# A helical minibinder against ribosomal protein S3ae

The starting design is a 72-residue minibinder that lays two helices across helices, strands and loops of its target, 30S ribosomal protein S3ae from a Candidatus Aenigmatarchaeota archaeon. The target sequence may represent a single domain. All structures and changes in binding here come from computation, not measurement.

Target sequence: MPVKKVKEWIKVLAPKAFEEKEIGKLLVSEEKNSIGRRIIVNALELVNNPNKYYLNFFFRVFKIENGVAYTEFDGFECTRDYISRMVLHKVKRMDLVQDIPTKDGVKLRVKSLLVAQKGIGEKCKKLMKKKAAEMILDFVQNSTVRDFLSKIMNDELKSRIFQELRKIYPLRYFEIRKVEVLR

Starting design: HKKKKLTPEEREELEIRREELEKEKAILDAMIEFLFSIPGVLENKELKEISFKVMDRYREVFGELMFTAYLL

A model of the two together, with the target as the first chain:
């Protein structure tokens, strides 16, 4: 091994779920030290859909081959500004945290936000949280990570859950505010 | 959609749009507050439908406002 390490830029690819699109470059001196690095990528860099400006994805480098860093999905979150503006006044915030394995065996910690119109009673809160938890469980259990991400990006998951929850009590928002991959 | 450097004209247009959206959001918020002060709002079909339409528009305006702020 040389006494001094030469640092070089290598390109970084998104996961296969995002067609391994080039998402940036990583300065690397030793390839093994770059395995496990997290890369934060805004959804606008992954898809040409301006409606997803509020999502930041986390990808983790799992291998480097032929000067290219490959990543896997490690989570996502809504930006702080996006979430904080949802709960300013005249609302009741409810949070859920669930650890759920996907169909393909990836354990996800799913953090959900329900923002109801002021005036919701405790019985309605319980019913709403129970219904949301059941639907989120069903969506995640019956999806691969790729399917789950597709349902996030096309708003299918959020739209379907929101429509069911508003039958119980008026909601201002329903959001999957953060997902973590548990290893 | 990557964030671009704005011309002075583009910035001014976005600032005006942001102001319009803030005003609309405030009006919609007041409408929601008024509607939910009405006894039995959720039990009257027409009032419930109006309430949901106003709340749907509120979410649209919120989304556009946040996107406008992101561009600035």
């Amino acid at each position: 091994m040389p006494v001094k390490k030469v640092k070089e830029w290598i390109k970084v690819l998104a996961p296969k779920a995002f067609e391994e699109k080039e998402i940036g470059k990583l300065l690397v001196s030793e390839e093994k030290n770059s395995i496990g690095r997290r890369i934060i990528v805004n959804a606008l860099e992954l898809v040409n859909n301006p409606n997803k400006y509020y999502l930041n994805f986390f990808f983790r480098v799992f291998k480097i081959e032929n000067g290219v860093a490959y990543t896997e999905f490690d989570g996502f979150e809504c930006t702080r500004d996006y979430i904080s503006r949802m709960v300013l006044h005249k609302v009741k915030r409810m949070d859920l945290v669930q650890d759920i394995p996907t169909k393909d065996g990836v354990k996800l910690r799913v953090k959900s936000l329900l923002v109801a119109q002021k005036g919701i009673g405790e019985k309605c809160k319980k019913l709403m949280k129970k219904k949301a938890a059941e639907m989120i469980l069903d969506f995640v259990q019956n999806s691969t990570v790729r399917d789950f991400l597709s349902k996030i990006m096309n708003d299918e998951l959020k739209s379907r859950i929101f429509q069911e929850l508003r039958k119980i009590y008026p909601l201002r928002y329903f959001e999957i505010r953060k997902v973590e991959v548990l290893r | 959609h990557k964030k671009k450097k704005l011309t002075p004209e583009e910035r001014e247009e976005l600032e005006i749009r942001r102001e319009e959206l803030e005003k609309e959001k405030a009006i919609l918020d007041a409408m929601i507050e008024f509607l939910f002060s009405i006894p039995g709002v959720l039990e009257n079909k027409e009032l419930k439908e109006i309430s949901f339409k106003v709340m749907d528009r509120y979410r649209e305006v919120f989304g556009e406002l946040m996107f406008t702020a992101y561009l600035l």

On binder helix 1, E22, D29 and E33 form salt bridges with target R85, R172 and K90, respectively. Binder F36, L42, F52 and M55 surround target P170. Helix 2 then runs past target Y173 and Y82 to Y53. Each variant is built on the template, the best design so far, and compared with it.

## Helix 2 and the connecting loop

Y58H, midway along helix 2, makes the modelled interaction much stronger. The tyrosine rests against target Y173, whereas the smaller histidine only grazes Y173 and R172. Binder D29 and R59 also lose their contacts with target R172. The larger ring may have crowded this spot, but the contacts do not explain the gain. This variant becomes the template.

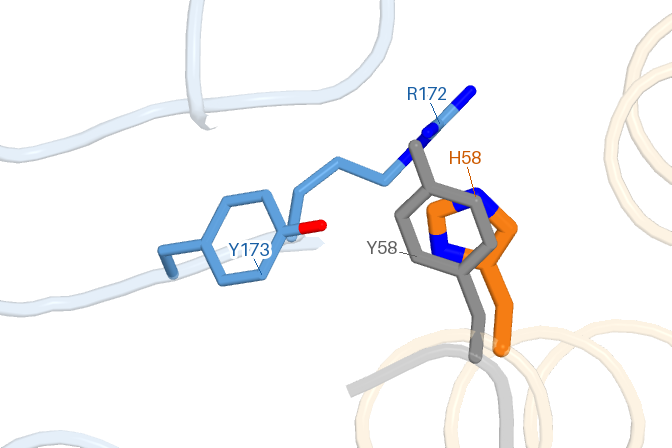
Y58H beside target R172 and Y173, with the old side chain in gray, the new one in orange and target residues in blue. Dashes in these pictures mark polar contacts in a single prediction; a bond that most other predictions lack is treated as absent in the text.

With F52A, earlier in helix 2, the predicted interaction gets much weaker. The phenyl ring covers target R166 and P170, while alanine scarcely reaches R166. Contacts gained elsewhere, including a restored salt bridge from binder D29 to target R172, apparently cannot replace that nonpolar cover. F52 stays.

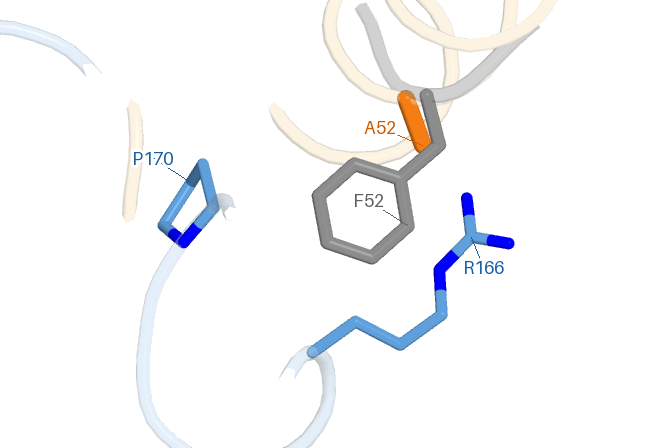
F52A with target R166 and P170.

F67M, near the end of helix 2, leaves the modelled interaction about the same. Methionine lies against target P50 and Y53 as phenylalanine does, suggesting that a flexible hydrophobic chain can serve here. A backbone hydrogen bond to Y53 disappears, while binder H1 picks up contacts with target E45. The template keeps F67.

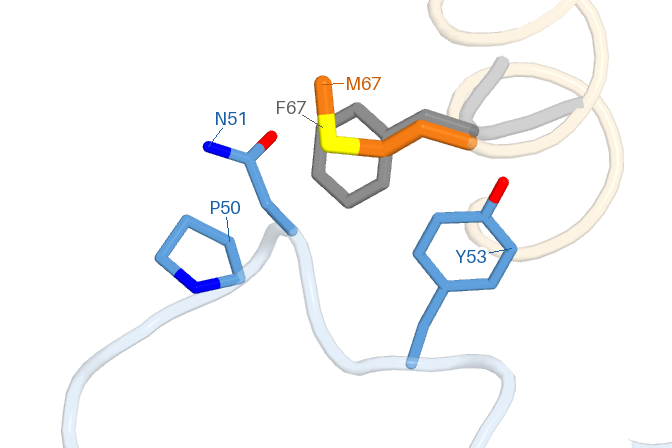
F67M with target P50, N51 and Y53.

The computed interaction weakens with R59K in helix 2. Lysine still meets target F162 and Y173 and avoids arginine's close approach to the positive target R166. However, binder F62 loses touch with target Y82, and binder F67 loses its backbone hydrogen bond to target Y53. Arginine's longer, flat-ended side chain may seat the helix better, and it is retained.

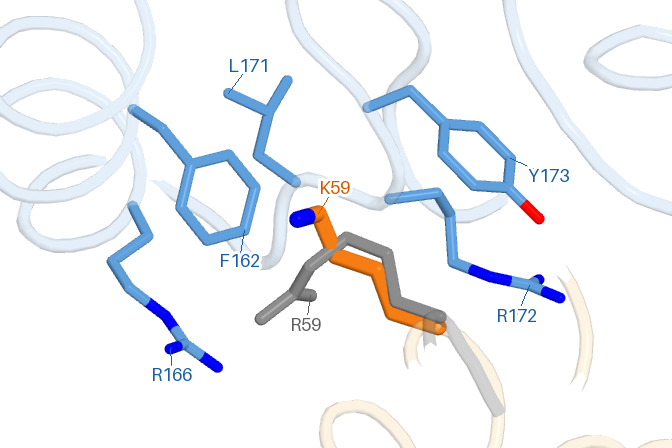
R59K among target F162, R166, L171, R172 and Y173.

M55E, a turn earlier, greatly weakens the predicted interaction. Methionine nestles against target P170 and R172, but the glutamate variant cannot be placed reliably, so its contacts are unknown. Burying a carboxylate beside proline plausibly costs more than the nearby arginine could repay. M55 remains.

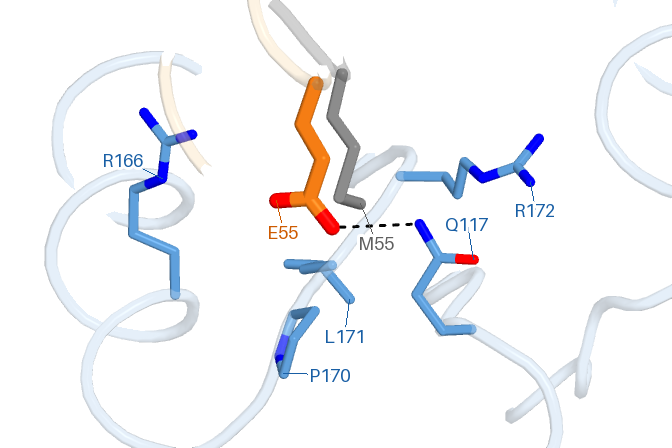
M55E with target Q117, R166, P170, L171 and R172.

In the loop between the helices, L42R makes the modelled interaction far weaker. Arginine maintains leucine's contacts with target Y169 and P170, and binder D29 and R59 even regain target R172, so lost contacts are not the explanation. One possibility is the cost of stripping water from a charge at a site suited to leucine. The mutation is dropped.

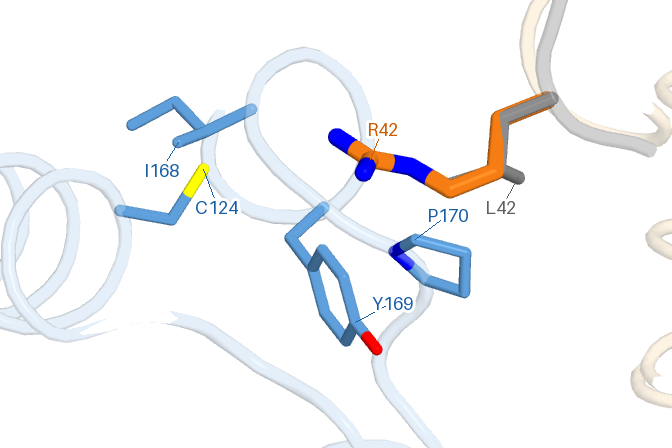
L42R near target C124, I168, Y169 and P170.

Back on helix 2, F62L produces little change in the predicted interaction. Phenylalanine spans target Y82, R85, M86 and Y173, whereas leucine keeps only Y173, and binder F67 loses its backbone hydrogen bond to target Y53. The ring's wide reach seems to contribute less than its appearance suggests. The template still carries F62.

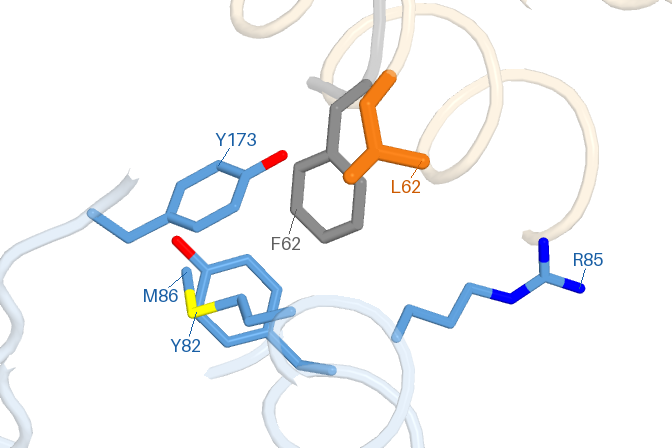
F62L with target Y82, R85, M86 and Y173.

## Facing target K90, R85 and Q117

E33V in helix 1 weakens the modelled interaction. Glutamate pairs with target K90, but the variant adopts a different pose in which valine meets target P50. The salt bridge may therefore help set the binder's orientation, something a small nonpolar side chain cannot do in the same way. E33 is kept.

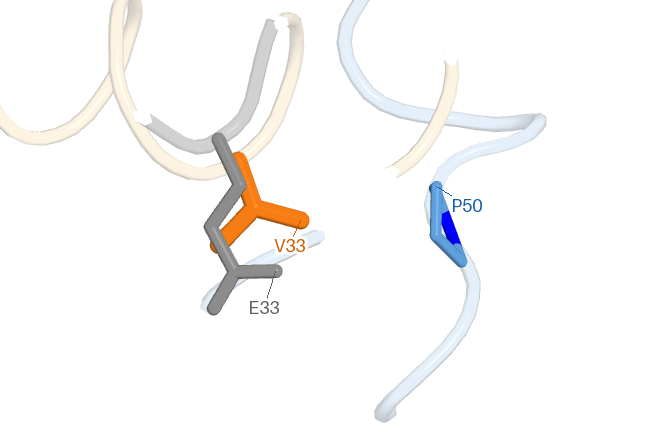
E33V beside target P50, with the old binder laid onto the new pose.

The predicted interaction also gets weaker with L65F in helix 2. Both leucine and phenylalanine merely brush target R85, so the added bulk buys no new packing. The contacts give no clear cause for the decline, and L65 stays.

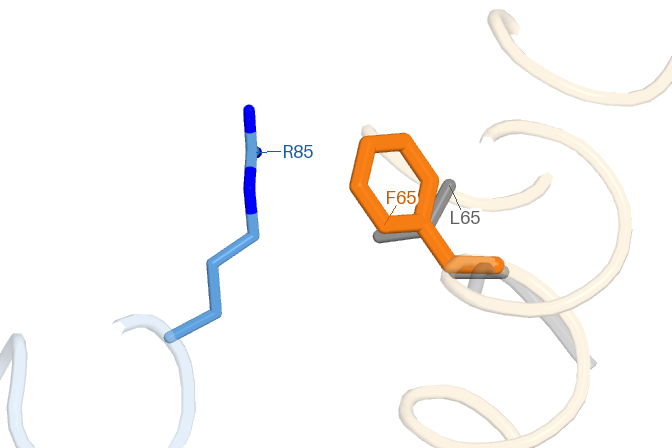
L65F beside target R85.

F36S, late in helix 1, leaves the computed interaction much weaker. Phenylalanine touches both target Q117 and P170, while serine retains only Q117. Aromatic rings pack well against proline, and uncovering P170 probably accounts for the loss, much as with F52A. The template is unchanged.

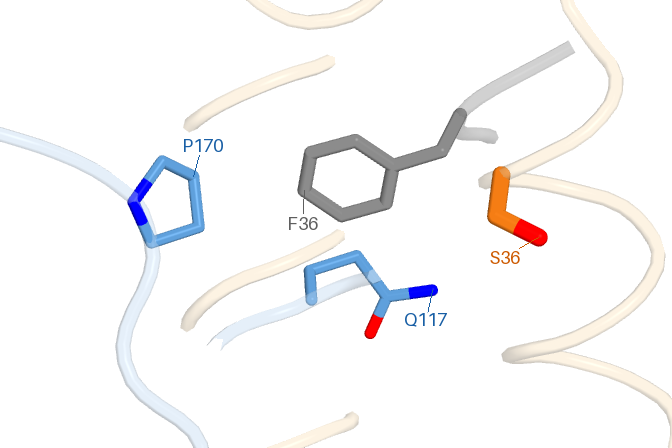
F36S with target Q117 and P170.

With K25Y in helix 1, the modelled interaction gets stronger. Lysine has no consistent partner in the template, whereas tyrosine leans against target R85 and hydrogen-bonds to target Y173. The salt bridge from binder D29 to target R172 also returns. A neutral ring tipped with a hydroxyl likely suits this basic surface better than another positive charge. Y25 joins H58 in the template.

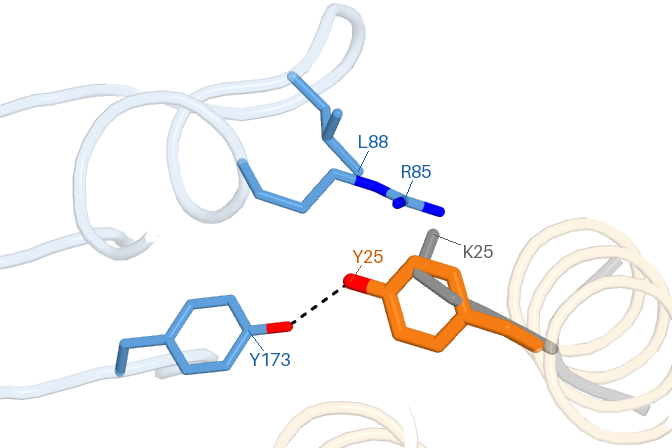
K25Y with target R85, L88 and Y173.

## Around target R172

D29N, a turn further along helix 1, makes the predicted interaction weaker. The salt bridge to target R172 becomes a hydrogen bond from a neutral amide. Because aspartate and asparagine are nearly the same size, the negative charge is probably what matters. D29 is retained.

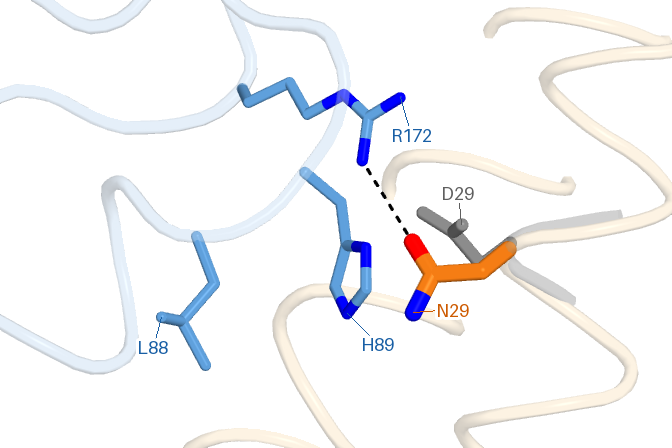
D29N with target L88, H89 and R172.

On helix 2, R59A weakens the modelled interaction sharply. Arginine lies along target F162 and Y173, while alanine makes only glancing contact with R172 and Y173. Binder Y25 also loses its packing against target R85. Together with R59K, this suggests that arginine's reach and shape outweigh any repulsion from target R166. R59 stays.

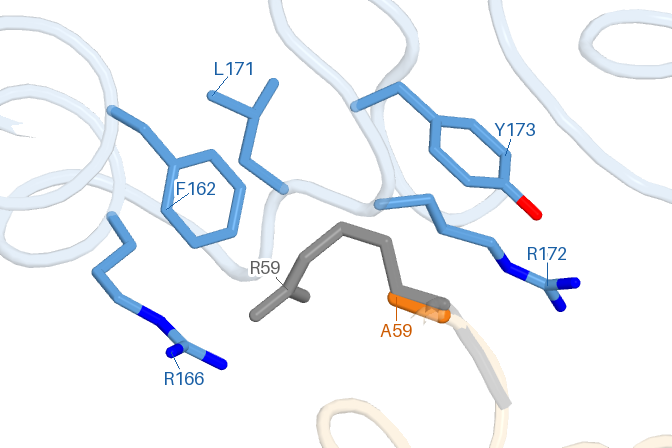
R59A among target F162, R166, L171, R172 and Y173.

## The target loops at Y53, K90 and P170

The computed interaction holds roughly steady with Y70F at the end of helix 2. Either ring sits against target L44 and Y53, so the hydroxyl appears dispensable. The template keeps Y70.

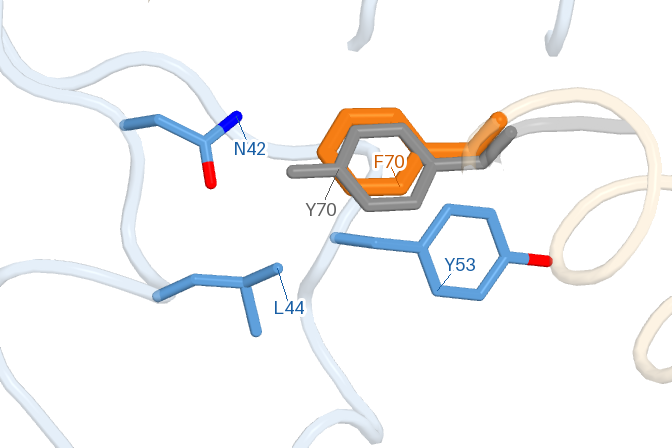
Y70F with target N42, L44 and Y53.

E33R in helix 1 makes the predicted interaction much weaker. Glutamate offers target K90 both packing and a salt bridge, whereas arginine hardly engages it and carries the same charge. Alongside E33V, this points to a preference for an acidic residue opposite that lysine. E33 remains.

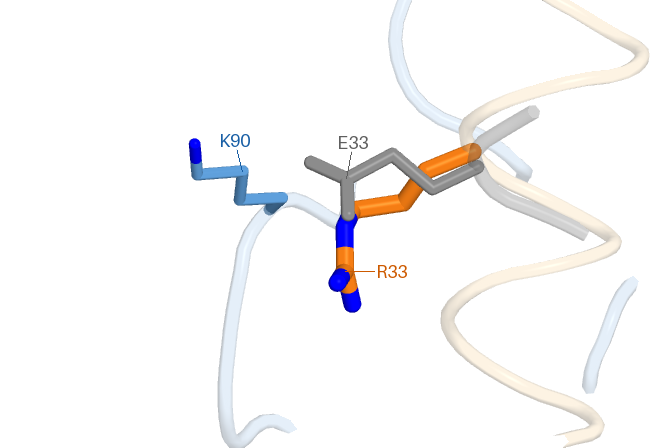
E33R beside target K90.

With F36M, also in helix 1, the modelled interaction is essentially unchanged. Methionine preserves the contacts with target Q117 and P170, while binder R59 gains a contact with target R172 and binder M55 loses its own. Set against F36S, this suggests that the position needs hydrophobic bulk that reaches P170, though not necessarily a ring. The mutation is not carried forward.

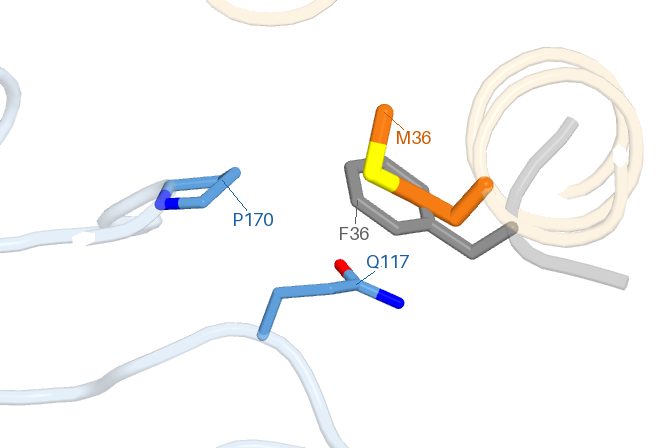
F36M with target Q117 and P170.

## The whole interface

The best design is the starting sequence with Y58H and K25Y. Its modelled interaction is much stronger than that of the start, and its interface is predicted with confidence.

Final design: HKKKKLTPEEREELEIRREELEKEYAILDAMIEFLFSIPGVLENKELKEISFKVMDRHREVFGELMFTAYLL

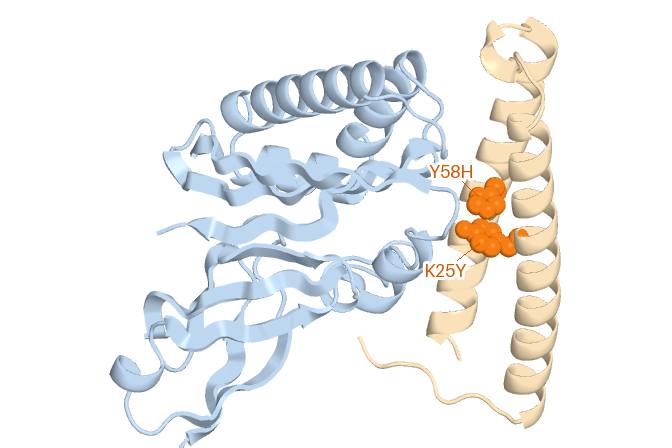
The final complex, with the target in pale blue, the binder in pale orange and the side chains from Y58H and K25Y as orange spheres.

The predictions favor a binder that wraps target P170 in substantial nonpolar side chains: phenylalanine or methionine at 36, leucine at 42, phenylalanine at 52 and methionine at 55. Small or charged replacements in this cluster are best avoided, since each one tried greatly weakens the modelled interaction.

Against the target's basic surface, they favor acidic residues at binder positions 29 and 33, facing target R172 and K90, and disfavor neutralizing either or reversing the charge at 33. Around target Y173, the preferred binder residues are tyrosine at 25 for packing and hydrogen bonding, histidine over tyrosine at 58, and arginine over lysine or alanine at 59.

The far end of helix 2, which extends toward target Y53, appears more tolerant of hydrophobic swaps. Leucine at 62, methionine at 67 and phenylalanine at 70 each leave predicted binding about the same, although the peripheral position 65 is better left as leucine than enlarged to phenylalanine.